A tryptophan sits in a surface loop of the target, a thiol reductase thioredoxin from an unclassified Parabacteroides. The site around it combines nonpolar side chains from nearby helices with exposed backbone and a few charged residues. The binder is a nanobody, numbered sequentially along its chain rather than by an antibody scheme.

Target sequence: MGTIHLNKESFAARVSDVLESGQWKYLGDKPAIIDFFATWCGPCQALAPTLDAAAERFADQIYVYKVDVDEEPELASLFNIRSIPTLLFVPMQGKPKINVGLMSKSDIDFAVKNVLLQK

Starting nanobody: QVQLQESGGGLVQAGGSLRLSCAASRSNGTIIRTNWYRQPPGMQRELVATIRYSGGTDYADSVKGRFTISRDRARNTVYLQMNSLKPEDTGVYYCNADDILLQDDDDDGYWGQGTQVTVSS

Folding the sequences together gives this model.
């Protein structure tokens, strides 16, 4: 399964309705990565194939989402996104973890295994 | 880590007013909810008011119309304006904040140390 673009409405349905509820409760049935990006961002474009590969490598175990910060400023503000790319790691339980900047394949794989897939 | 400091408590006559402040230290995430609780003497802590990230508010029935929760984002401070105070409003008032990125062991959010409010008849 490839990457899935989110807007405010699909974020509320697939990830969390925290903007309305004021409480973080993850709604997905698998943990997720959310890539905050912009189309003009060179480093974001450089990260995209690495994320596409991770989405394929972990297809049955995680979702990989993308949020365009120019189209979704409220989602960017919610997580205090001040530079891009930024990756959000959303476990099945507890609050998400954030990584600002590029990540290598090995960094992404480590985060998936230890933050998202650890029981 | 979020650290919360309450202030503004004190002794006041029934019918009077106080304004409580809850100043938060900086965090890497965004505070999604701030609550005021109170603990009356010899009783359990009870929720008084809530302000959410969206600006929505909720109040306990016992304080509706008398108390107002508000937020100054620039100062990272939440206020509780308490008007028409009654002796039953006496207690220690605590602020509690939840941040979208910060974990604690029980996911309970962060608590201040409390500020005493005493309303005399």
């Amino acid at each position: 399964m490839g990457t899935i673009h989110l807007n405010k409405e699909s974020f509320a349905a697939r990830v969390s309705d925290v903007l309305e509820s004021g409480q973080w409760k993850y709604l997905g049935d698998k943990p997720a990565i959310i890539d905050f990006f912009a189309t003009w961002c060179g480093p974001c474009q450089a990260l995209a194939p690495t994320l596409d590969a991770a989405a394929e490598r972990f297809a049955d175990q995680i979702y990989v989402y993308k949020v365009d910060v120019d189209e979704e400023p409220e989602l960017a503000s919610l997580f205090n996104i001040r530079s891009i790319p930024t990756l959000l790691f959303v476990p099945m339980q507890g609050k998400p973890k954030i990584n600002v900047g590029l990540m290598s394949k090995s960094d992404i794989d480590f985060a998936v295994k230890n933050v998202l897939l650890q029981k | 880590q979020v650290q919360l400091q309450e202030s503004g408590g004190g002794l006041v006559q029934a019918g009077g007013s106080l304004r409580l402040s809850c100043a938060a230290s900086r965090s890497n995430g965004t505070i999604i909810r701030t609550n005021w609780y109170r603990q009356p003497p010899g009783m359990q802590r009870e929720l008084v008011a809530t302000i959410r990230y969206s600006g929505g508010t909720d109040y306990a029935d016992s304080v509706k119309g008398r108390f107002t929760i508000s937020r100054d984002r620039a100062r990272n401070t939440v206020y509780l304006q308490m008007n028409s105070l009654k002796p039953e409003d006496t207690g220690v008032y605590y602020c509690n904040a939840d941040d979208i990125l910060l974990q604690d062991d029980d996911d309970d959010g962060y608590w201040g140390q409390g500020t005493q409010v005493t309303v005399s008849s």

All structures and outcomes here are computed predictions, judged at the interface, and none has been measured.

The tryptophan is target W24, and all three CDR loops of the nanobody reach the surface around it. Each candidate mutates the baseline, meaning the best design so far, which at first is the starting nanobody. Its mutations carry forward only if it replaces that baseline.

## Candidate 1: N28K and R33P

Both mutations fall in CDR1. Binder N28 makes a backbone hydrogen bond to target N80, while binder R33 hydrogen-bonds to the backbone of target G22 and rests against Q23. With N28K and R33P, the binder is predicted to rank far below the baseline.

No reliable pose emerges, so the new contacts are unknown. Proline restricts the backbone and may distort CDR1, but the lysine could also contribute.

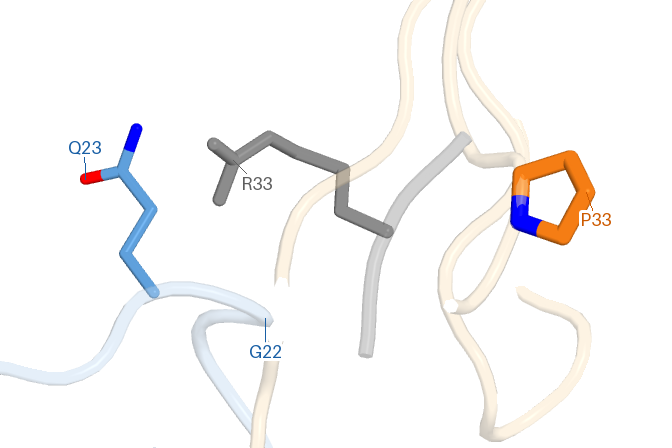
R33P laid onto the baseline pose near target G22 and Q23, with the old side chain in gray, the new one in orange and target residues in blue. Only one of the repeated predictions is pictured each time, with dashes for its possible hydrogen bonds; the text goes by what most predictions agree on, which may be fewer bonds.

## Candidate 2: G56S and Q103E

Binder G56, in CDR2, has no lasting contact with the target. Binder Q103, in CDR3, hydrogen-bonds to the backbone of target K95 and lies against K95 and K97. With G56S and Q103E, the modelled binder holds the target about as firmly as before.

S56 grazes target E20, E103 only brushes the two lysines, and binder R52 gains a hydrogen bond to the backbone of target S21. The glutamate forms no salt bridge despite its neighbors, and the small gains and losses may cancel.

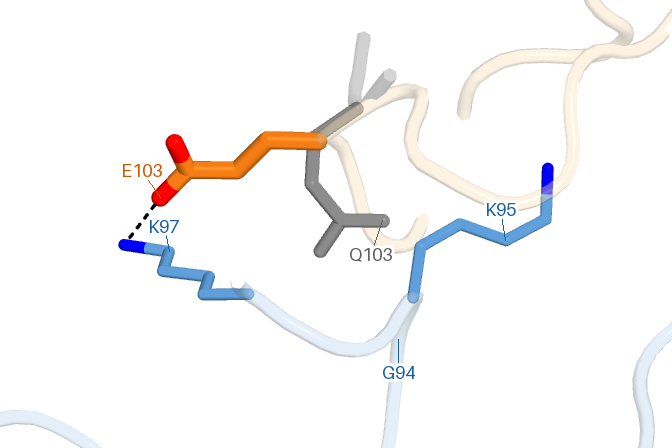
Q103E beside target G94, K95 and K97.

## Candidate 3: I32D and Q103I

Binder I32, in CDR1, nestles against target V18, G22 and Q23, and Q103 lies along target K95 and K97. The I32D and Q103I variant, set against the baseline, is predicted to be a far weaker binder.

Its placement on the target is uncertain. Aspartate probably pays heavily for losing water beside a valine, with no positive partner to compensate. Isoleucine at 103 also lacks a hydrogen-bonding side chain, so the cost cannot be assigned to one mutation.

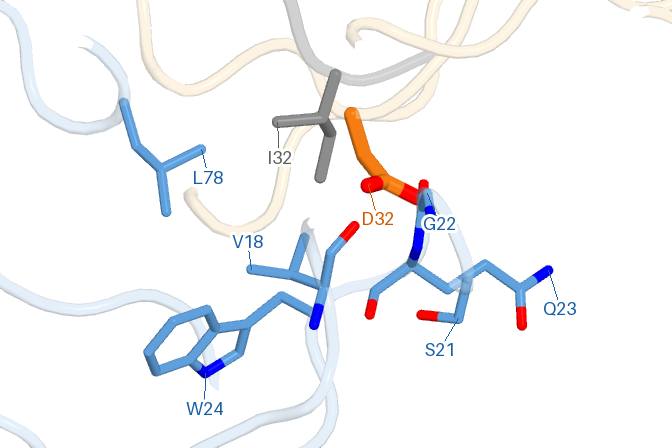
I32D laid onto the baseline pose, among target V18, G22, Q23 and W24.

## Candidate 4: I100L and L102G

In CDR3, binder I100 sits in the nonpolar patch formed by target V18, W24, L78 and F79, whereas L102 just skims target K95. When I100L and L102G are introduced, the predicted complex is weaker.

L100 keeps W24, L78 and F79 but trades V18 for P96, and G102 lightly touches target K95 and K97. Leucine's different branching may fit the patch less well, or glycine may leave the loop too flexible.

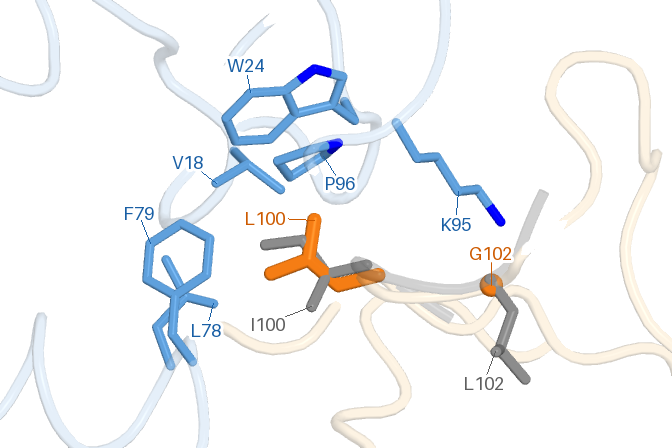
I100L and L102G with target V18, W24, L78, F79, K95 and P96.

## Candidate 5: D98E and L102Q

Binder D98, in CDR3, forms a salt bridge with target K95, the lysine that L102 skims. If D98E and L102Q are engineered into this binder, the target is expected to find it a far looser partner.

The model cannot settle on a pose. Glutamate keeps the charge but carries it one carbon farther out, so the salt bridge may depend on exact reach. An effect of the glutamine cannot be excluded.

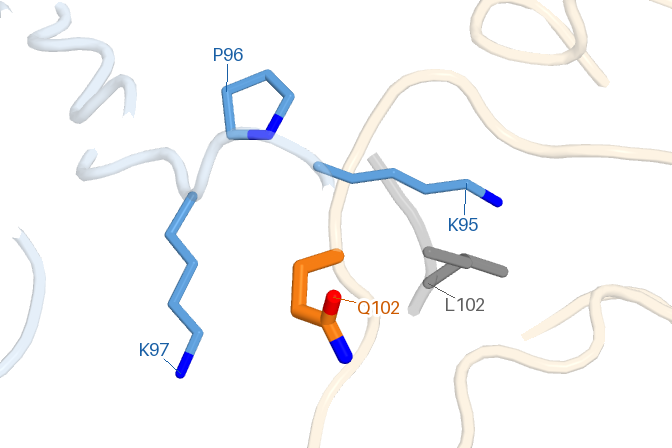
L102Q near target K95, P96 and K97.

## Candidate 6: N28R and I32A

In CDR1, binder N28 bonds to target N80 through backbone, and I32 covers target V18, G22 and Q23. With N28R and I32A, the binder falls far below the baseline in the predicted ranking.

No trustworthy arrangement is found. Alanine would leave much of the isoleucine's space empty, a plausible cause. However, both candidates with a long positive side chain at 28 have now fared badly, so that position is also suspect.

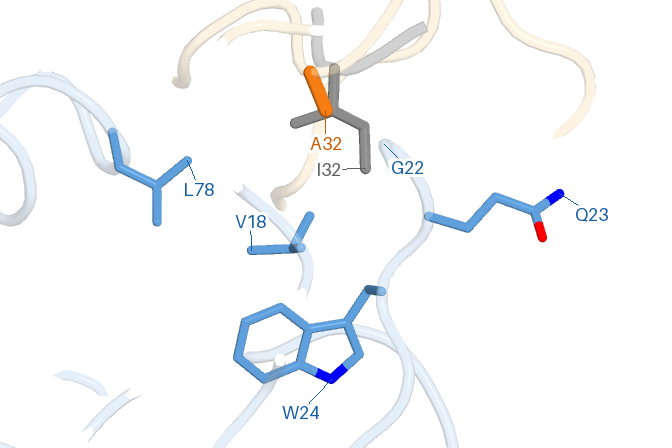
I32A facing target V18, G22, Q23 and W24.

## Candidate 7: R33V and Y53A

Binder R33 contacts target G22 and Q23, and binder Y53, in CDR2, lays its ring against target L19 and L78. With R33V and Y53A, the binder is computed to hold the target far less firmly.

The pose is unresolved. Alanine cannot span two helical leucines as an aromatic ring does, making that lost cover a likely cause, although this pair alone does not separate it from R33V.

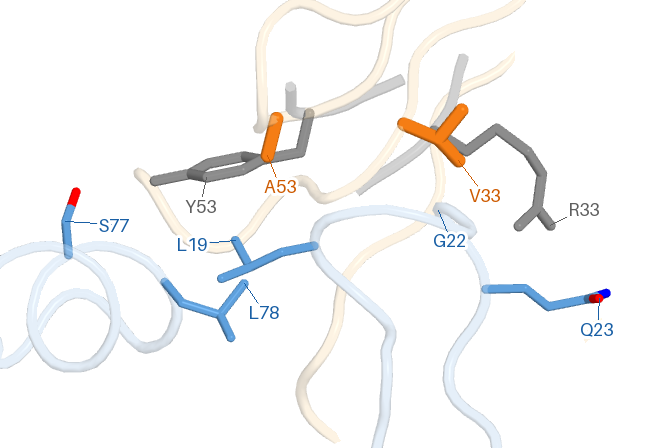
Y53A and R33V with target L19, G22, Q23 and L78.

## Candidate 8: T30F and I100E

Binder T30, in CDR1, hydrogen-bonds to the backbone of target L78, and I100 occupies the patch around target W24 and F79. The T30F and I100E variant is a much weaker binder than the baseline in the prediction.

There is no dependable pose to inspect, and either mutation could be responsible. Phenylalanine replaces a small hydrogen-bonding group with bulk, while glutamate brings a charge to the most hydrophobic part of the site.

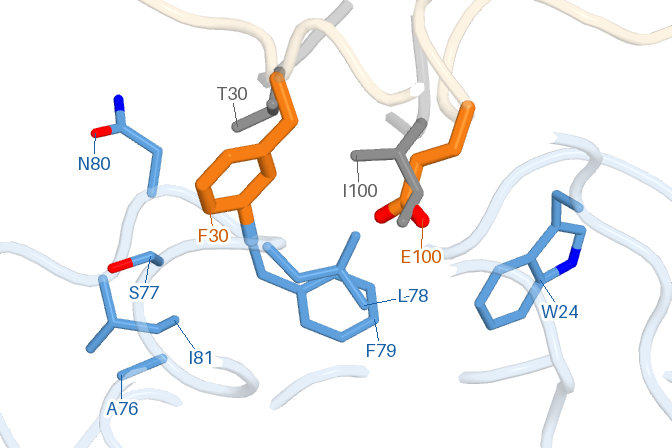
T30F and I100E around target W24, L78, F79 and N80.

## Candidate 9: T30N and R33E

Binder T30 and R33 each hydrogen-bond to target backbone, at L78 and G22 respectively. When T30N and R33E are introduced, the modelled complex is far weaker.

The binder's position is left in doubt. Asparagine can donate a hydrogen bond, but with a different reach and direction from threonine. Glutamate reverses the charge at 33 near a target segment that includes E20, which could also be unfavorable.

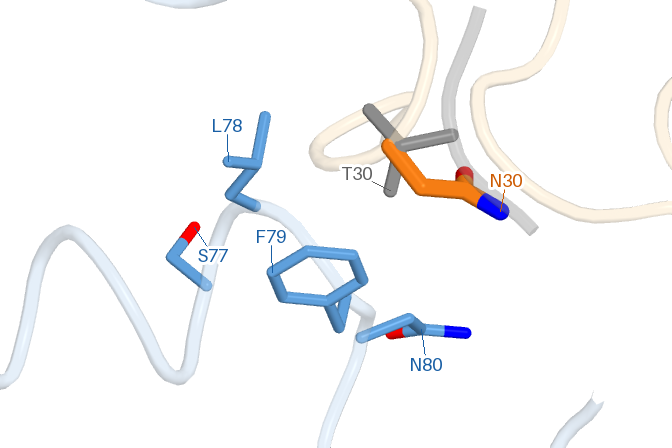
T30N next to target S77, L78, F79 and N80.

## Candidate 10: R33N and S54I

Binder R33 meets target G22 and Q23, while S54, in CDR2, makes only glancing contact with target L19. If R33N and S54I are built in, the target is predicted to find the binder a much looser partner.

No convincing pose results, and the baseline contacts do not readily explain so large a loss. One possibility is that isoleucine, branched close to the backbone, disturbs the CDR2 turn that presents Y53.

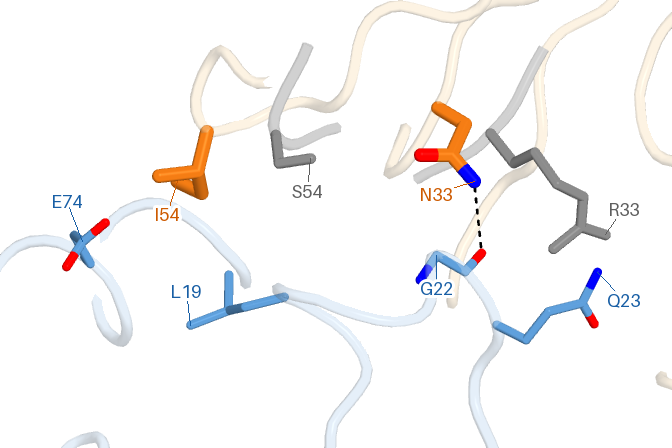
S54I and R33N with target L19, G22, Q23 and E74.

## Candidate 11: R26Y and L102R

Binder R26, in CDR1, makes no persistent target contact, and L102 only skims target K95. With R26Y and L102R, the binder is predicted to rank alongside the baseline.

Y26 also stays clear of the target. R102 puts a positive charge near target K95 without evident cost, perhaps because both flexible side chains remain exposed to water.

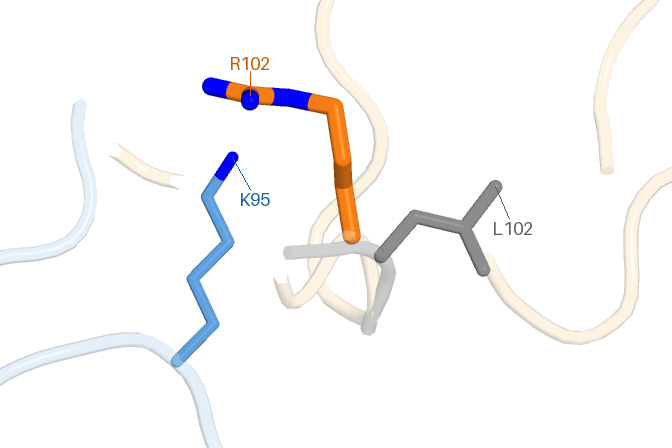
L102R beside target K95.

## Candidate 12: Y53D and L101H

Binder Y53 covers target L19 and L78, and binder L101, in CDR3, leans on target P96 and the strand residue I98. With Y53D and L101H, the modelled binder holds the target far less firmly.

The prediction gives no reliable placement. Both mutations put more polar groups against nonpolar surfaces, which probably weakens two separate parts of the interface at once.

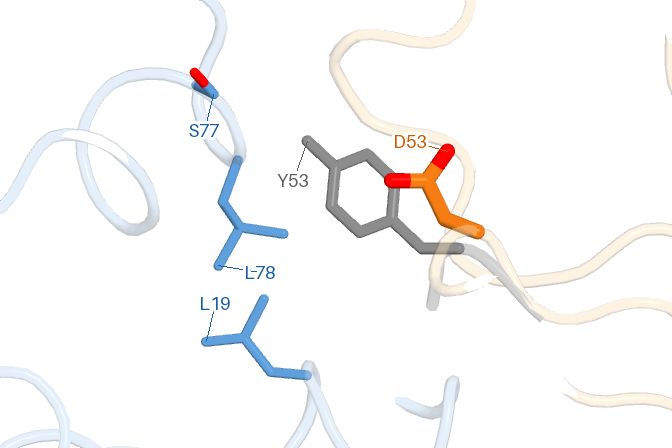
Y53D laid onto the baseline pose near target L19, S77 and L78.

## Candidate 13: D98S and D107S

These mutations remove two negative charges from CDR3. Binder D98 pairs with target K95, while D107 has no steady partner on the target. Set against the baseline, the D98S and D107S variant is a weaker binder by prediction.

The pose is uncertain, though the drop is smaller than for D98E with L102Q. Serine cannot form the salt bridge, which is the simplest explanation, and both results fit a preference for aspartate at 98.

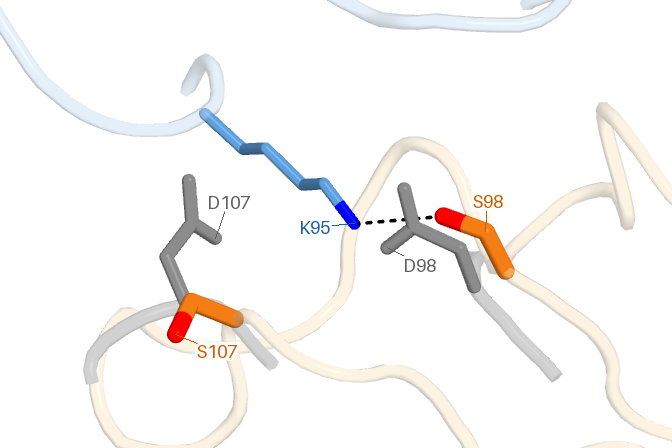
D98S and D107S, shown with target K95.

## Candidate 14: T30I and S54F

Binder T30 bonds to the backbone of target L78, and S54 grazes target L19. When T30I and S54F are introduced, the computed complex is much weaker.

No pose can be trusted. Isoleucine keeps threonine's branching but lacks its hydroxyl, pointing to the hydrogen bond as important. A large nonpolar ring at 54 may add its own penalty.

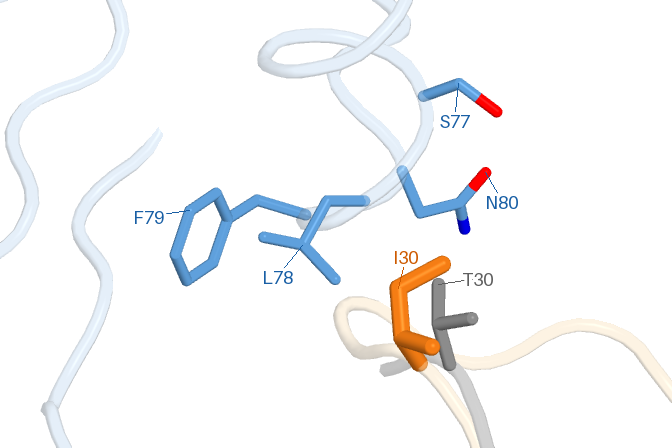
T30I against target S77, L78, F79 and N80.

## Candidate 15: R33V and L102D

Binder R33 hydrogen-bonds to target G22 and touches Q23, and L102 sits at the fringe of target K95. If R33V and L102D are engineered in, the target is expected to find the binder an essentially unchanged partner.

V33 rests on G22 without the hydrogen bond, and D102 merely brushes K95. The arginine therefore appears dispensable, at least in this pairing. That makes Y53A the likelier cause of the loss in candidate 7.

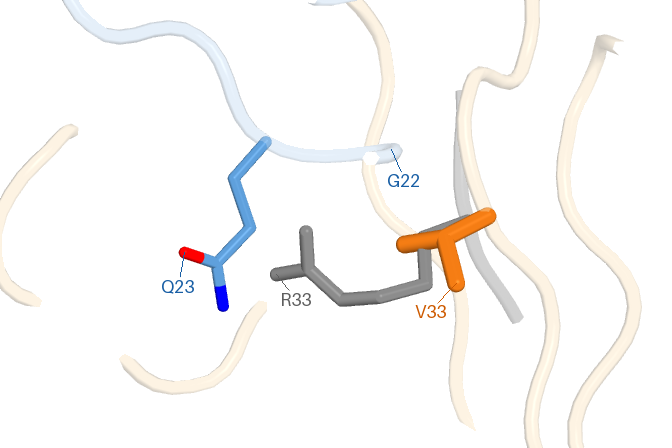
R33V beside target G22 and Q23.

## Candidate 16: I32V and L102V

Both mutations shorten a nonpolar side chain by one carbon. Binder I32 fits against target V18, G22 and Q23, while L102 skims target K95. With I32V and L102V, the binder's predicted rank is far below the baseline.

The model finds no secure pose, a striking result for such conservative changes. Since 102 has accepted both arginine and aspartate, a need for the full isoleucine at 32 is the likelier explanation, though valine at 102 could alter the loop.

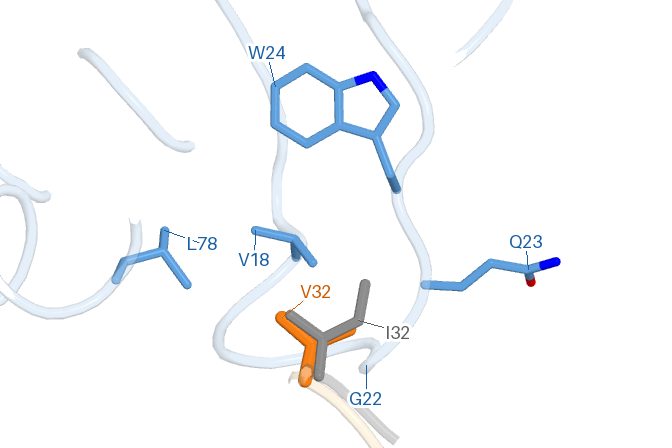
I32V among target V18, G22, Q23, W24 and L78.

## Candidate 17: L101F and D107G

In CDR3, binder L101 touches target P96 and I98, and D107 has no regular target contact. With L101F and D107G, the binder is predicted to hold the target more firmly. This candidate becomes the baseline, and both mutations carry forward.

F101 keeps P96 and I98 and also reaches target F79 and L88, while binder I100 loses contact with target L78. The larger ring probably fills nonpolar space that leucine leaves open. G107 stays off the target, but it could help through loop shape or charge.

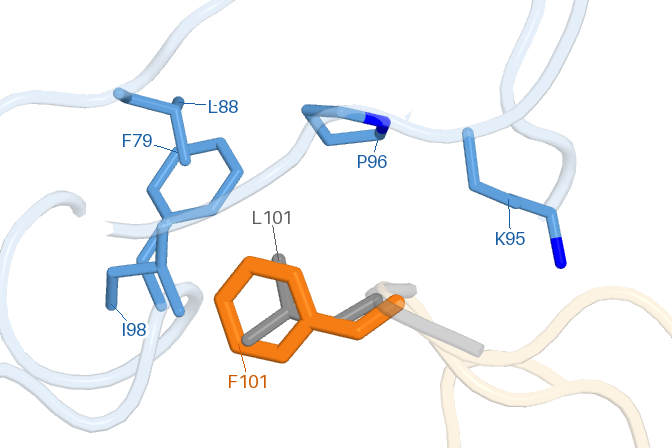
L101F with target F79, L88, P96 and I98.

## Candidate 18: T30N and Y53W

Binder T30 and Y53 converge on target L78, the first bonding to its backbone and the second covering it along with L19. The T30N and Y53W variant, compared with the new baseline, is predicted to be a far weaker binder.

Its pose is undetermined. Tryptophan may be too bulky for tyrosine's place, but T30N also appears in the large loss of candidate 9 and could account for this one alone.

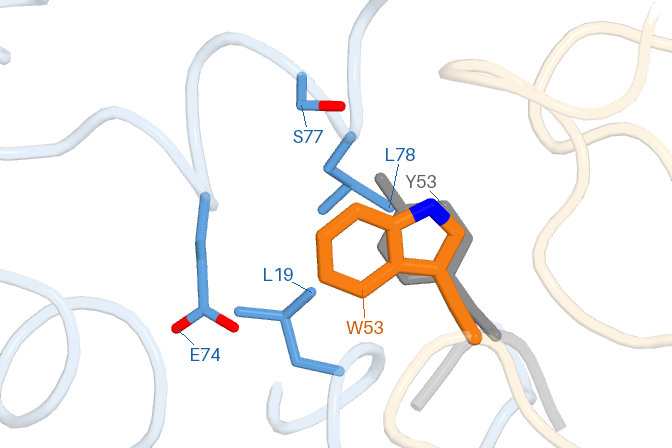
Y53W near target L19, E74, S77 and L78.

## Candidate 19: S54R and L102F

In this baseline, binder S54 lightly touches target L19 and E20, and L102 makes a backbone hydrogen bond to target K95. When S54R and L102F are introduced, the predicted complex is far tighter. The candidate becomes the baseline with both mutations.

R54 lies along target L19 and forms salt bridges with E20 and E74, which apparently outweigh the nearby positive charge of target K8. Arginine offers both a nonpolar stem and a charged tip, a combination that isoleucine and phenylalanine lack. F102 only grazes K95, so the contacts point to R54 as the main contributor, though neither mutation is tested alone.

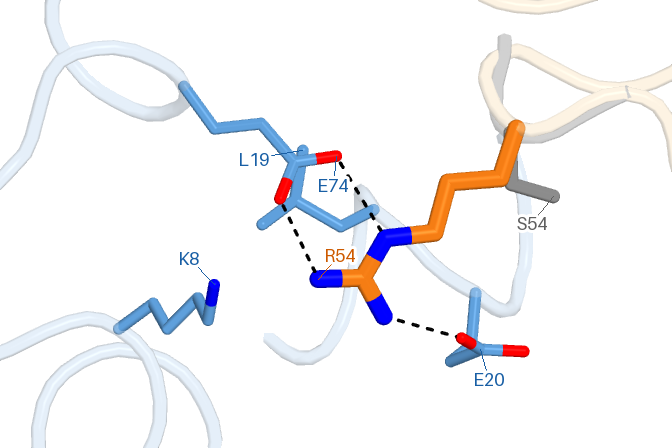
S54R among target K8, L19, E20 and E74.

## What this target wants

The best design overall is candidate 19, which carries S54R, L101F, L102F and D107G. It is predicted to bind far better than the starting nanobody, with a confidently modelled interface.

Final nanobody: QVQLQESGGGLVQAGGSLRLSCAASRSNGTIIRTNWYRQPPGMQRELVATIRYRGGTDYADSVKGRFTISRDRARNTVYLQMNSLKPEDTGVYYCNADDIFFQDDDGDGYWGQGTQVTVSS

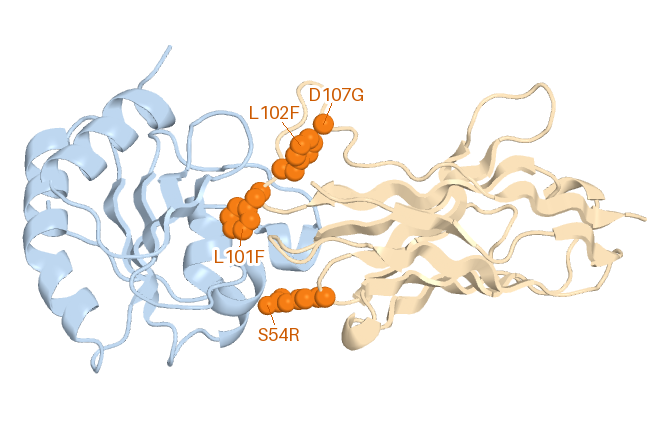
The whole final complex, with the target in pale blue, the binder in pale orange and the side chains that differ from the start as orange spheres.

Because every candidate pairs two mutations, preferences at single positions remain inferences. The predictions favor a closely fitted nonpolar core: binder I32 against target V18, G22 and Q23, Y53 across target L19 and L78, and I100 on target W24 and F79. At binder 101 they favor phenylalanine, which reaches target F79, L88, P96 and I98.

Around that core, they favor precisely placed polar groups. Binder T30 bonds to the backbone of target L78, D98 pairs with target K95, and R54 bridges target E20 and E74. Binder N28 and D99 add backbone hydrogen bonds to target N80 and K95. There appears to be more freedom at binder 26, 56, 102, 103 and 107, and valine can stand in at 33.

The predictions argue against charged or smaller side chains in the core, replacing T30, and long positive residues at 28. Even close substitutes such as I32V, I100L and D98E occur only in candidates predicted to bind more weakly. The favored approach is to preserve those fits and extend side chains toward unused, chemically matching surface nearby.